The target is a mobilization protein from Gammaproteobacteria, or possibly one domain of it. The site is mostly helical, with basic side chains at one end, a hydrophobic stretch in the middle and a short loop at the far edge.

Target sequence: MAKSIDDKIADFETKLKQLKEQKKLAENREKKKAKEKERKDETRRKILLGAMLLQRMKNDEQYNQNILAWLDKYLTENRDRKLFGLPELPVEPKQVQQEQSKDQDYFGSFNGSIG

The binder is an 85-residue minibinder that meets this site mainly through its first and third helices.

Starting sequence: SPAEDRALVTIAFYIVQIMLDAVRESFPRLGGFVDSLDRQARGILRAAAAGASAKSSSAKLTDLLQRLVAQLDKEEKIEEAEDND

Folding the sequences together gives this model.
């Protein structure tokens, strides 16, 4: 039985819809692939920079001394220095805490308190 | 100085840790390899805390990161072959 013109038109419209869907799926797959590649490239950039730094630290003792000097200057809070095992800096004694508000010292005031 | 040597080992350890975390997120197929390197890095840090040479410990951590770079090179070649097929 021969198809009517209307039946042929419906078949083409169905085929077109299927092709459009296939095209959209392919475009989405390529977008996901491109995004994943950009993430991998970004991670690779980070790794290469970190590897370059550590390789220099392995092979260059003067560089390590420079890093330590940098870190020593950069970390000004003792809580941060402890995270790296650095010696604490001398801190000016705070004048607070010795006089816990209303408490009084037993000794005479002539015996100065140093830190 | 011992404090300076400890700081250098700590720097190297956390650089390795940051890189391992990034690779785990971006290269899921390398998860097992990353887990192995993480265990090795933590063992190196424990050995350093227990008295192992800080310079040796830092060098071992540096070598771990170099092994990670080499593994990324292998992974890129595998992905390149898959894309060309």
């Amino acid at each position: 039985m021969a198809k009517s013109i209307d039946d042929k038109i419906a078949d083409f419209e169905t085929k077109l819809k299927q092709l459009k869907e296939q095209k959209k799926l392919a475009e989405n797959r390529e977008k996901k692939k491109a995004k994943e590649k950009e993430r991998k490239d970004e991670t690779r950039r980070k790794i290469l920079l970190g590897a370059m730094l550590l390789q220099r630290m392995k092979n260059d003792e003067q560089y390590n001394q420079n890093i330590l000097a940098w870190l020593d200057k950069y970390l000004t809070e003792n809580r941060d220095r402890k995270l790296f095992g650095l010696p604490e800096l001398p801190v000016e004694p705070k004048q607070v805490q010795q006089e816990q508000s209303k408490d009084q010292d037993y000794f005479g005031s002539f015996n100065g308190s140093i830190g | 100085s011992p404090a300076e040597d400890r700081a250098l080992v700590t720097i190297a350890f956390y650089i390795v840790q940051i890189m391992l975390d990034a690779v785990r997120e971006s290269f899921p197929r390398l998860g097992g390899f990353v887990d192995s390197l993480d265990r090795q890095a933590r063992g190196i840090l424990r050995a350093a805390a227990a008295g192992a040479s800080a310079k040796s410990s830092s060098a071992k951590l540096t070598d771990l990161l170099q092994r990670l770079v080499a593994q990324l090179d292998k992974e890129e070649k595998i992905e390149e072959a898959e894309d060309n097929d």

Every structure and outcome here is computed, and none is a laboratory measurement. Each step makes one or more mutations in the parent, the best design so far, and is judged against it.

## Step 1: F27G

Which word fits predicted binding after F27G, stronger or weaker? Weaker, by a wide margin. The binder's F27, in the loop after helix 1, rests against target K40 and T43. With glycine there, the binder has no reliable placement. Glycine removes the ring and loosens the backbone, and either could be responsible. The parent stays.

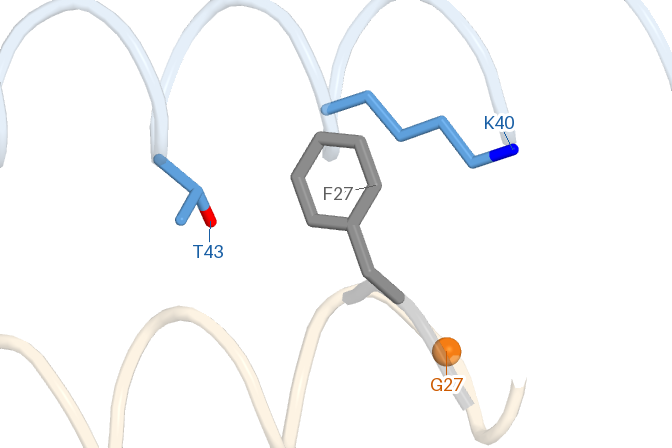
F27G laid onto the parent's pose near target K40 and T43, with the old side chain gray, the new residue orange and target residues blue. These views use one predicted model apiece and draw its polar contacts as dashes; a bond that most other predictions lack is treated as absent in the text.

## Step 2: S26H

Up, down or flat: where does predicted binding go after S26H? Far down. At the end of helix 1, the binder's S26 touches target T43 and hydrogen bonds to it. The histidine variant finds no convincing docked position, perhaps because a ring cannot fit where the small hydroxyl does. Serine remains.

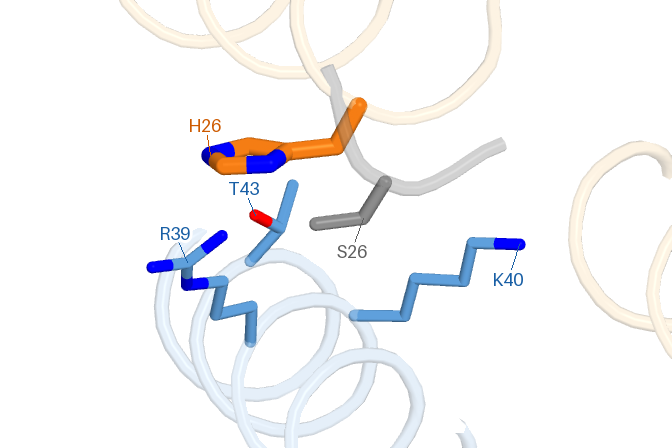
S26H beside target R39, K40 and T43.

## Step 3: M19W/A59W/T62Y

Suppose a colleague expects M19W/A59W/T62Y to bind more poorly than the parent. Does the prediction agree? Yes, emphatically. In the parent, M19 on helix 1 lies against target K46 and I47. On helix 3, A59 and T62 touch target K58, and T62 also meets target L54 and hydrogen bonds to its backbone. Three large aromatics leave the complex poorly defined. Crowding is plausible, but this step cannot single out a culprit, and all three are dropped.

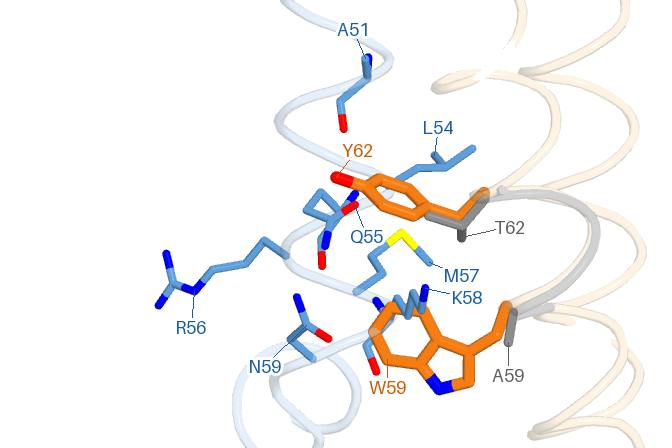
T62Y and A59W laid onto the parent's pose, near target L54, Q55 and K58.

## Step 4: K55N/L72D

Does the K55N/L72D variant hold the target more tightly? Seemingly not; its modelled grip loosens greatly. Both positions are on binder helix 3, where K55 only grazes target E61 and L72 sits against target I47. The variant has no dependable binding arrangement. A charged aspartate facing isoleucine is the likelier cause, though the mutations are not tested apart. Neither is kept.

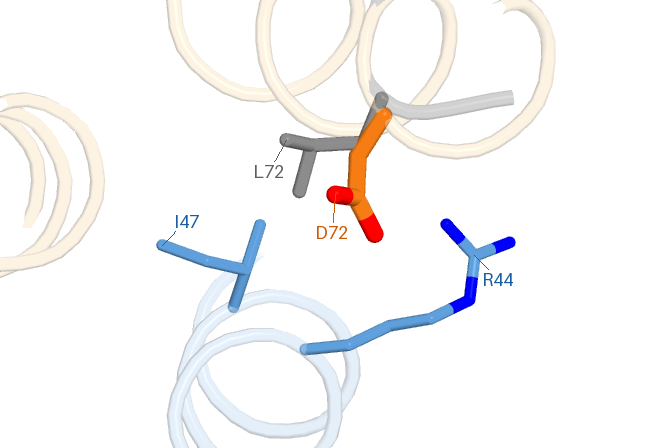
L72D laid onto the parent's pose, with target R44 and I47.

## Step 5: A3S/A7I

What is your call on A3S/A7I: keep, cut or indifferent? Keep; predicted binding improves, and this becomes the parent. Early in binder helix 1, A7 touches only target L86, whereas I7 reaches target L68 too. S3 gives up the contact that A3 has with target P87. Elsewhere, binder V69 gains target L48, while binder T10 and I11 lose target F84. A larger hydrophobic side chain between two leucines is an appealing explanation, but the gain belongs to the pair.

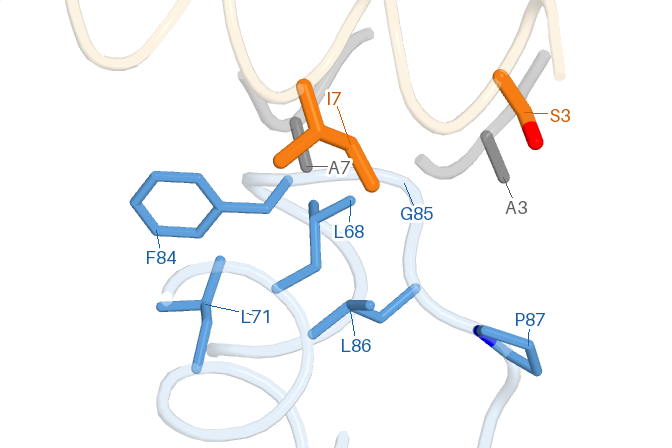
A7I and A3S near target L68, L86 and P87.

## Step 6: S26R/D73Y

Is S26R/D73Y expected to bind more strongly or more weakly? Much more weakly. The pair replaces the serine that hydrogen bonds to target T43 and the helix 3 aspartate that forms a salt bridge with target R44. No clear docking emerges. Adding a positive charge and removing a negative one probably suits this basic region poorly, and bulk may matter too. The parent is unchanged.

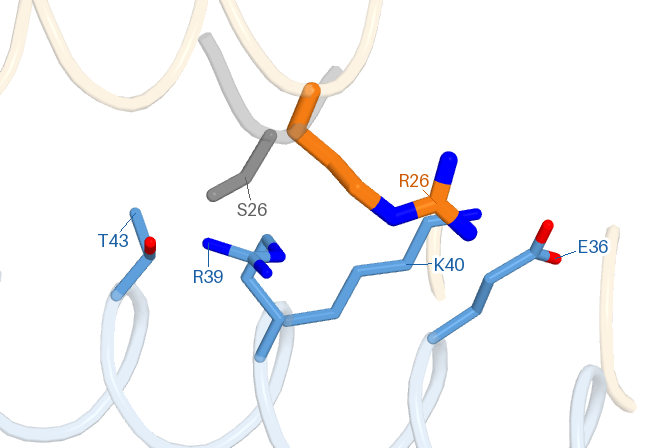
S26R laid onto the parent's pose, among target E36, R39, K40 and T43.

## Step 7: M19A

Does computed binding rise, fall or stay level after M19A? It falls, so methionine stays. Binder M19 spans target K46 and I47, while alanine reaches only I47. Binder A22 takes over packing against target T43 from S26, and binder L8 gains target M57. These shifts apparently do not make up for the lost reach of a long nonpolar side chain.

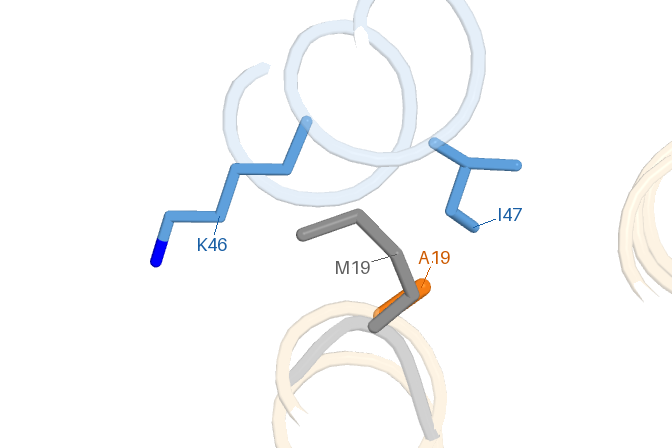
M19A opposite target K46 and I47.

## Step 8: M19W

Is it true, as a colleague might suppose, that M19W alone binds more poorly than the parent? Yes, it is predicted to be far poorer, and it is discarded. Methionine's contacts with target K46 and I47 give way to an uncertain placement of the whole binder. Taken with M19A, this suggests that alanine underfills the space and a rigid indole overfills it. Tryptophan here could also be enough to explain step 3, although that does not clear the other two mutations.

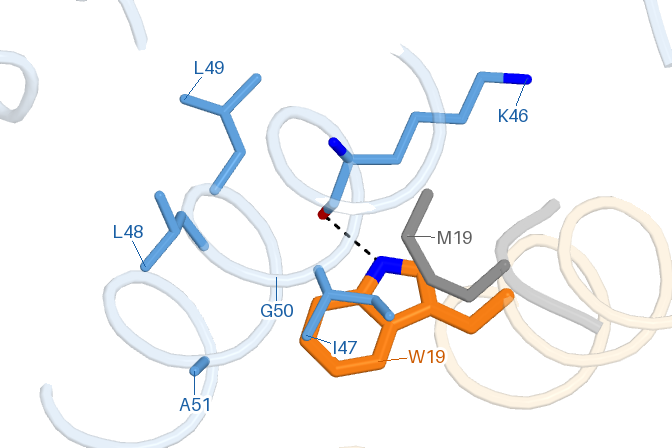
M19W along the target stretch from K46 to A51.

## Step 9: F27R

Does F27R tighten the binder's hold? Apparently not; the predicted hold is much looser. The loop phenylalanine leans on target K40 and T43, and with arginine the binder has no settled position. The new charge may be repelled by target K40. Since glycine also fares badly, the position seems to want nonpolar bulk, and F27 is retained.

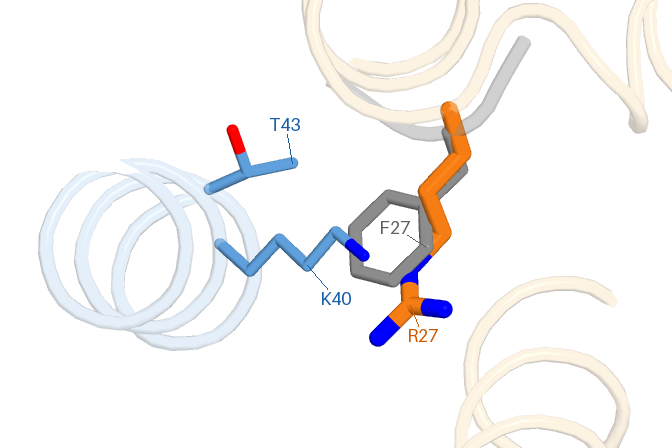
F27R laid onto the parent's pose, beside target K40 and T43.

## Step 10: S58I

Would you keep S58I, cut it or shrug? Keep it; modelled binding improves, giving a new parent. On binder helix 3, S58 merely brushes target M57 and K58, while isoleucine settles against both. Binder L8 also picks up target M57, though binder I15 loses target L53. This mutation stands alone and earns the credit, probably by covering the methionine and the hydrocarbon part of the lysine.

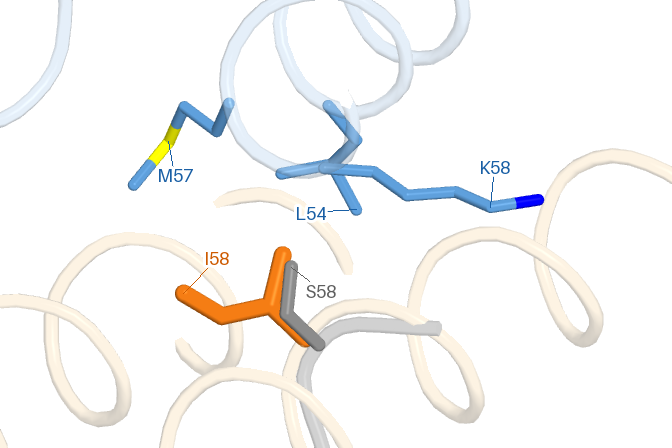
S58I with target L54, M57 and K58.

## Step 11: L8W

Stronger or weaker: which describes the L8W variant? Far weaker, in the prediction. Leucine on binder helix 1 touches target M57, N64 and L68. Tryptophan keeps N64 and L68 but trades M57 for Q65, to which binder E4 gains a hydrogen bond. Losing M57 may matter, but the contacts do not explain so large a drop. Leucine stays.

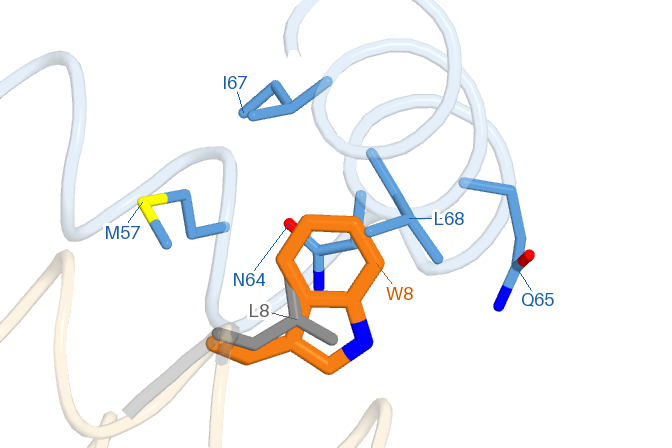
L8W among target M57, N64, Q65 and L68.

## Step 12: I7A/L72V

Up, down or flat after I7A/L72V? Predicted binding is about flat, and the parent stands. Binder A7 loses isoleucine's contacts with target L68 and L86 but makes a backbone-to-backbone hydrogen bond with target F84, which binder T10 and I11 now touch again. Binder V72 still meets target I47, although binder L68 no longer does, and binder S26 gains target K40. The gains and losses may simply cancel.

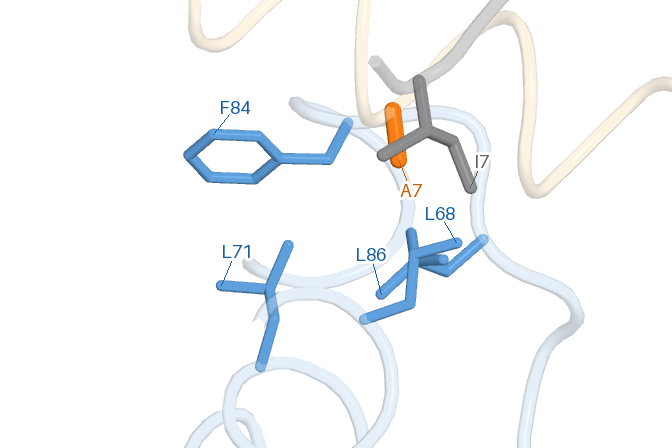
I7A near target L68, L71, F84 and L86.

## Step 13: A12Y/S26W

A colleague thinks A12Y/S26W binds less well than the parent. Would you agree? The prediction does, by a large margin. In helix 1, binder A12 lies just within reach of target L54, and S26 hydrogen bonds to target T43. With two aromatics, no trustworthy complex is modelled, and both are dropped. Every larger residue tried at position 26 accompanies a steep fall, which suggests limited room, but only histidine is tested alone.

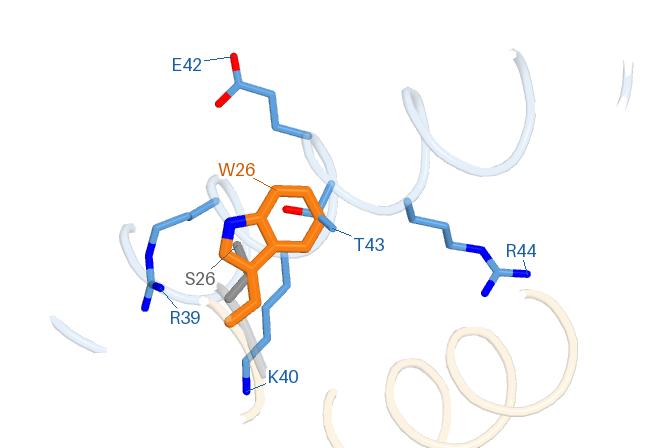
S26W laid onto the parent's pose, near target R39, K40, T43 and R44.

## Step 14: D73E

Does the D73E variant grip the target more firmly? Seemingly not; its computed grip stays similar. The salt bridge from binder D73 to target R44 fades to a glancing contact with glutamate, while binder E79 gains packing against target K40. Perhaps retaining the negative charge is enough, or perhaps this bridge contributes little. The parent keeps aspartate.

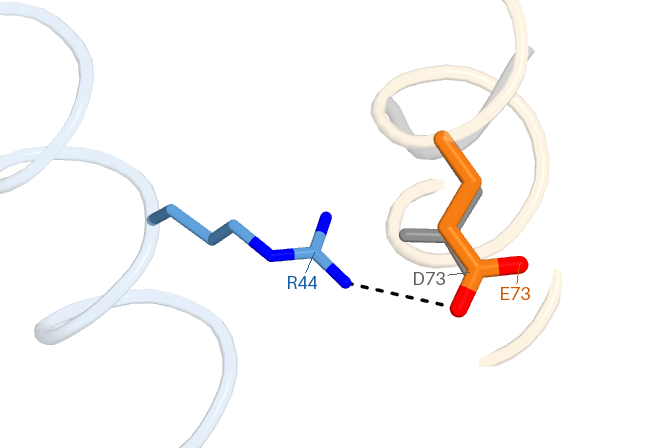
D73E beside target R44.

## Step 15: L72V

Keep, cut or indifferent: what about L72V alone? Indifferent; predicted binding is about level, so the parent stays. Valine preserves leucine's contact with target I47, and binder V69 replaces binder L68 against that same residue. Binder S26 again gains target K40. A smaller hydrophobic side chain appears sufficient here, which also implies that I7A costs little in step 12.

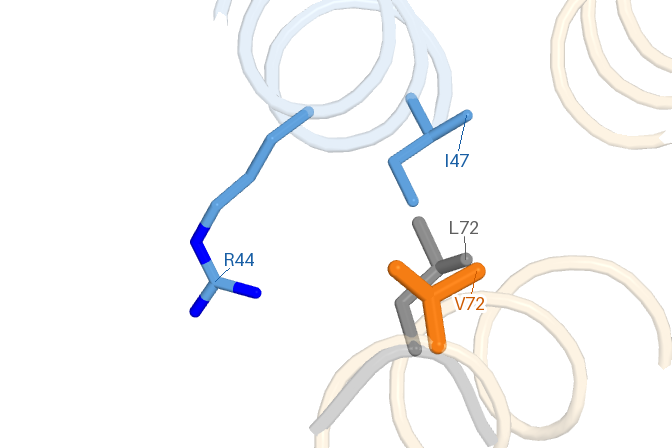
L72V with target R44 and I47.

## Step 16: S3A/L65S/L72V

Which word would you pick for S3A/L65S/L72V, stronger or weaker? Stronger, as predicted, and all three are carried forward. Binder position 3 has no lasting contact before or after, and V72 keeps target I47. On helix 3, L65 covers target G50, A51 and L54, whereas serine touches only A51. Binder M19 leaves target K46 for G50 and A51, binder A12 gains target M57, and binder L68 loses target I47.

The smaller residue at 65 may make room for methionine on the flat patch formed by the target's glycine and alanine. That remains an inference: L72V alone changes little, but S3A and L65S are never separated.

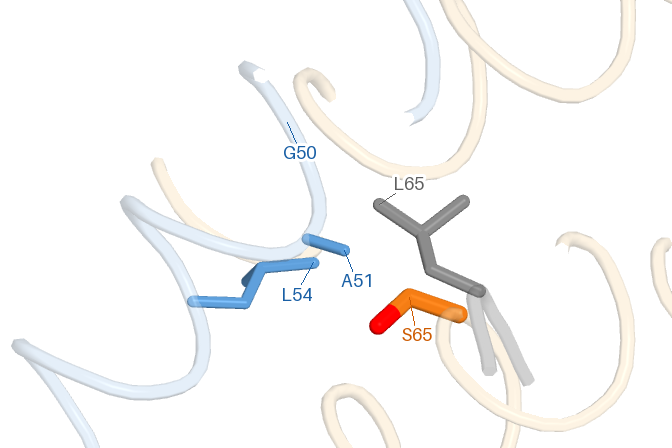
L65S opposite target G50, A51 and L54.

## What the predictions favor

The best design overall comes from step 16. It differs from the start by A7I/S58I/L65S/L72V and is predicted to bind far better, with a confidently modelled interface.

Final sequence: SPAEDRILVTIAFYIVQIMLDAVRESFPRLGGFVDSLDRQARGILRAAAAGASAKSSIAKLTDLSQRLVAQVDKEEKIEEAEDND

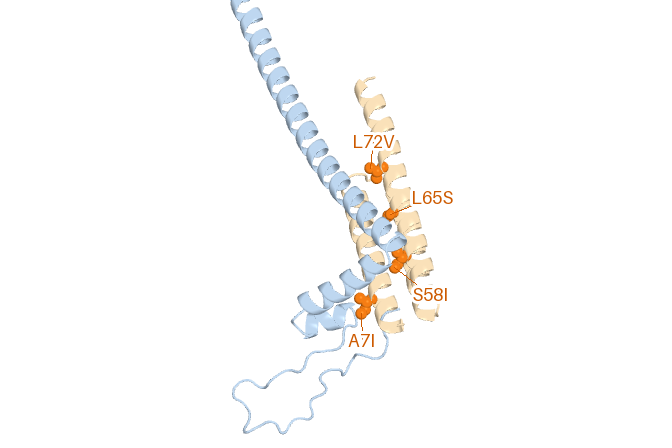
The whole final complex, with the target pale blue, the binder pale orange and the side chains that differ from the start as orange spheres.

So what does this target want? The predictions favor two helices that lay medium-sized hydrophobic side chains along its nonpolar stretch. Binder L8, I11 and I58 gather around target M57, and I58 is the one improvement isolated by a single mutation. Binder I15 covers target G50 and L54, T62 hydrogen bonds to the backbone of that leucine, and flexible M19 spans target I47, G50 and A51. A small residue at binder position 65 may help this fit. Position 72 accepts leucine or valine, and position 7 appears to accept isoleucine or alanine.

At the basic end, the predictions favor a small hydrogen-bonding serine at binder position 26 and a phenylalanine at 27, both against target K40 and T43. Acidic binder residues complement the charges nearby, with D73 and E76 pairing with target R44 and E79 with target K40.

They disfavor tryptophan at binder positions 8 and 19, alanine at 19, bulk at 26, and glycine or arginine at 27. Less certainly, since these mutations come only in combinations, they also disfavor aspartate at 72 and aromatics at 12, 59, 62 and 73.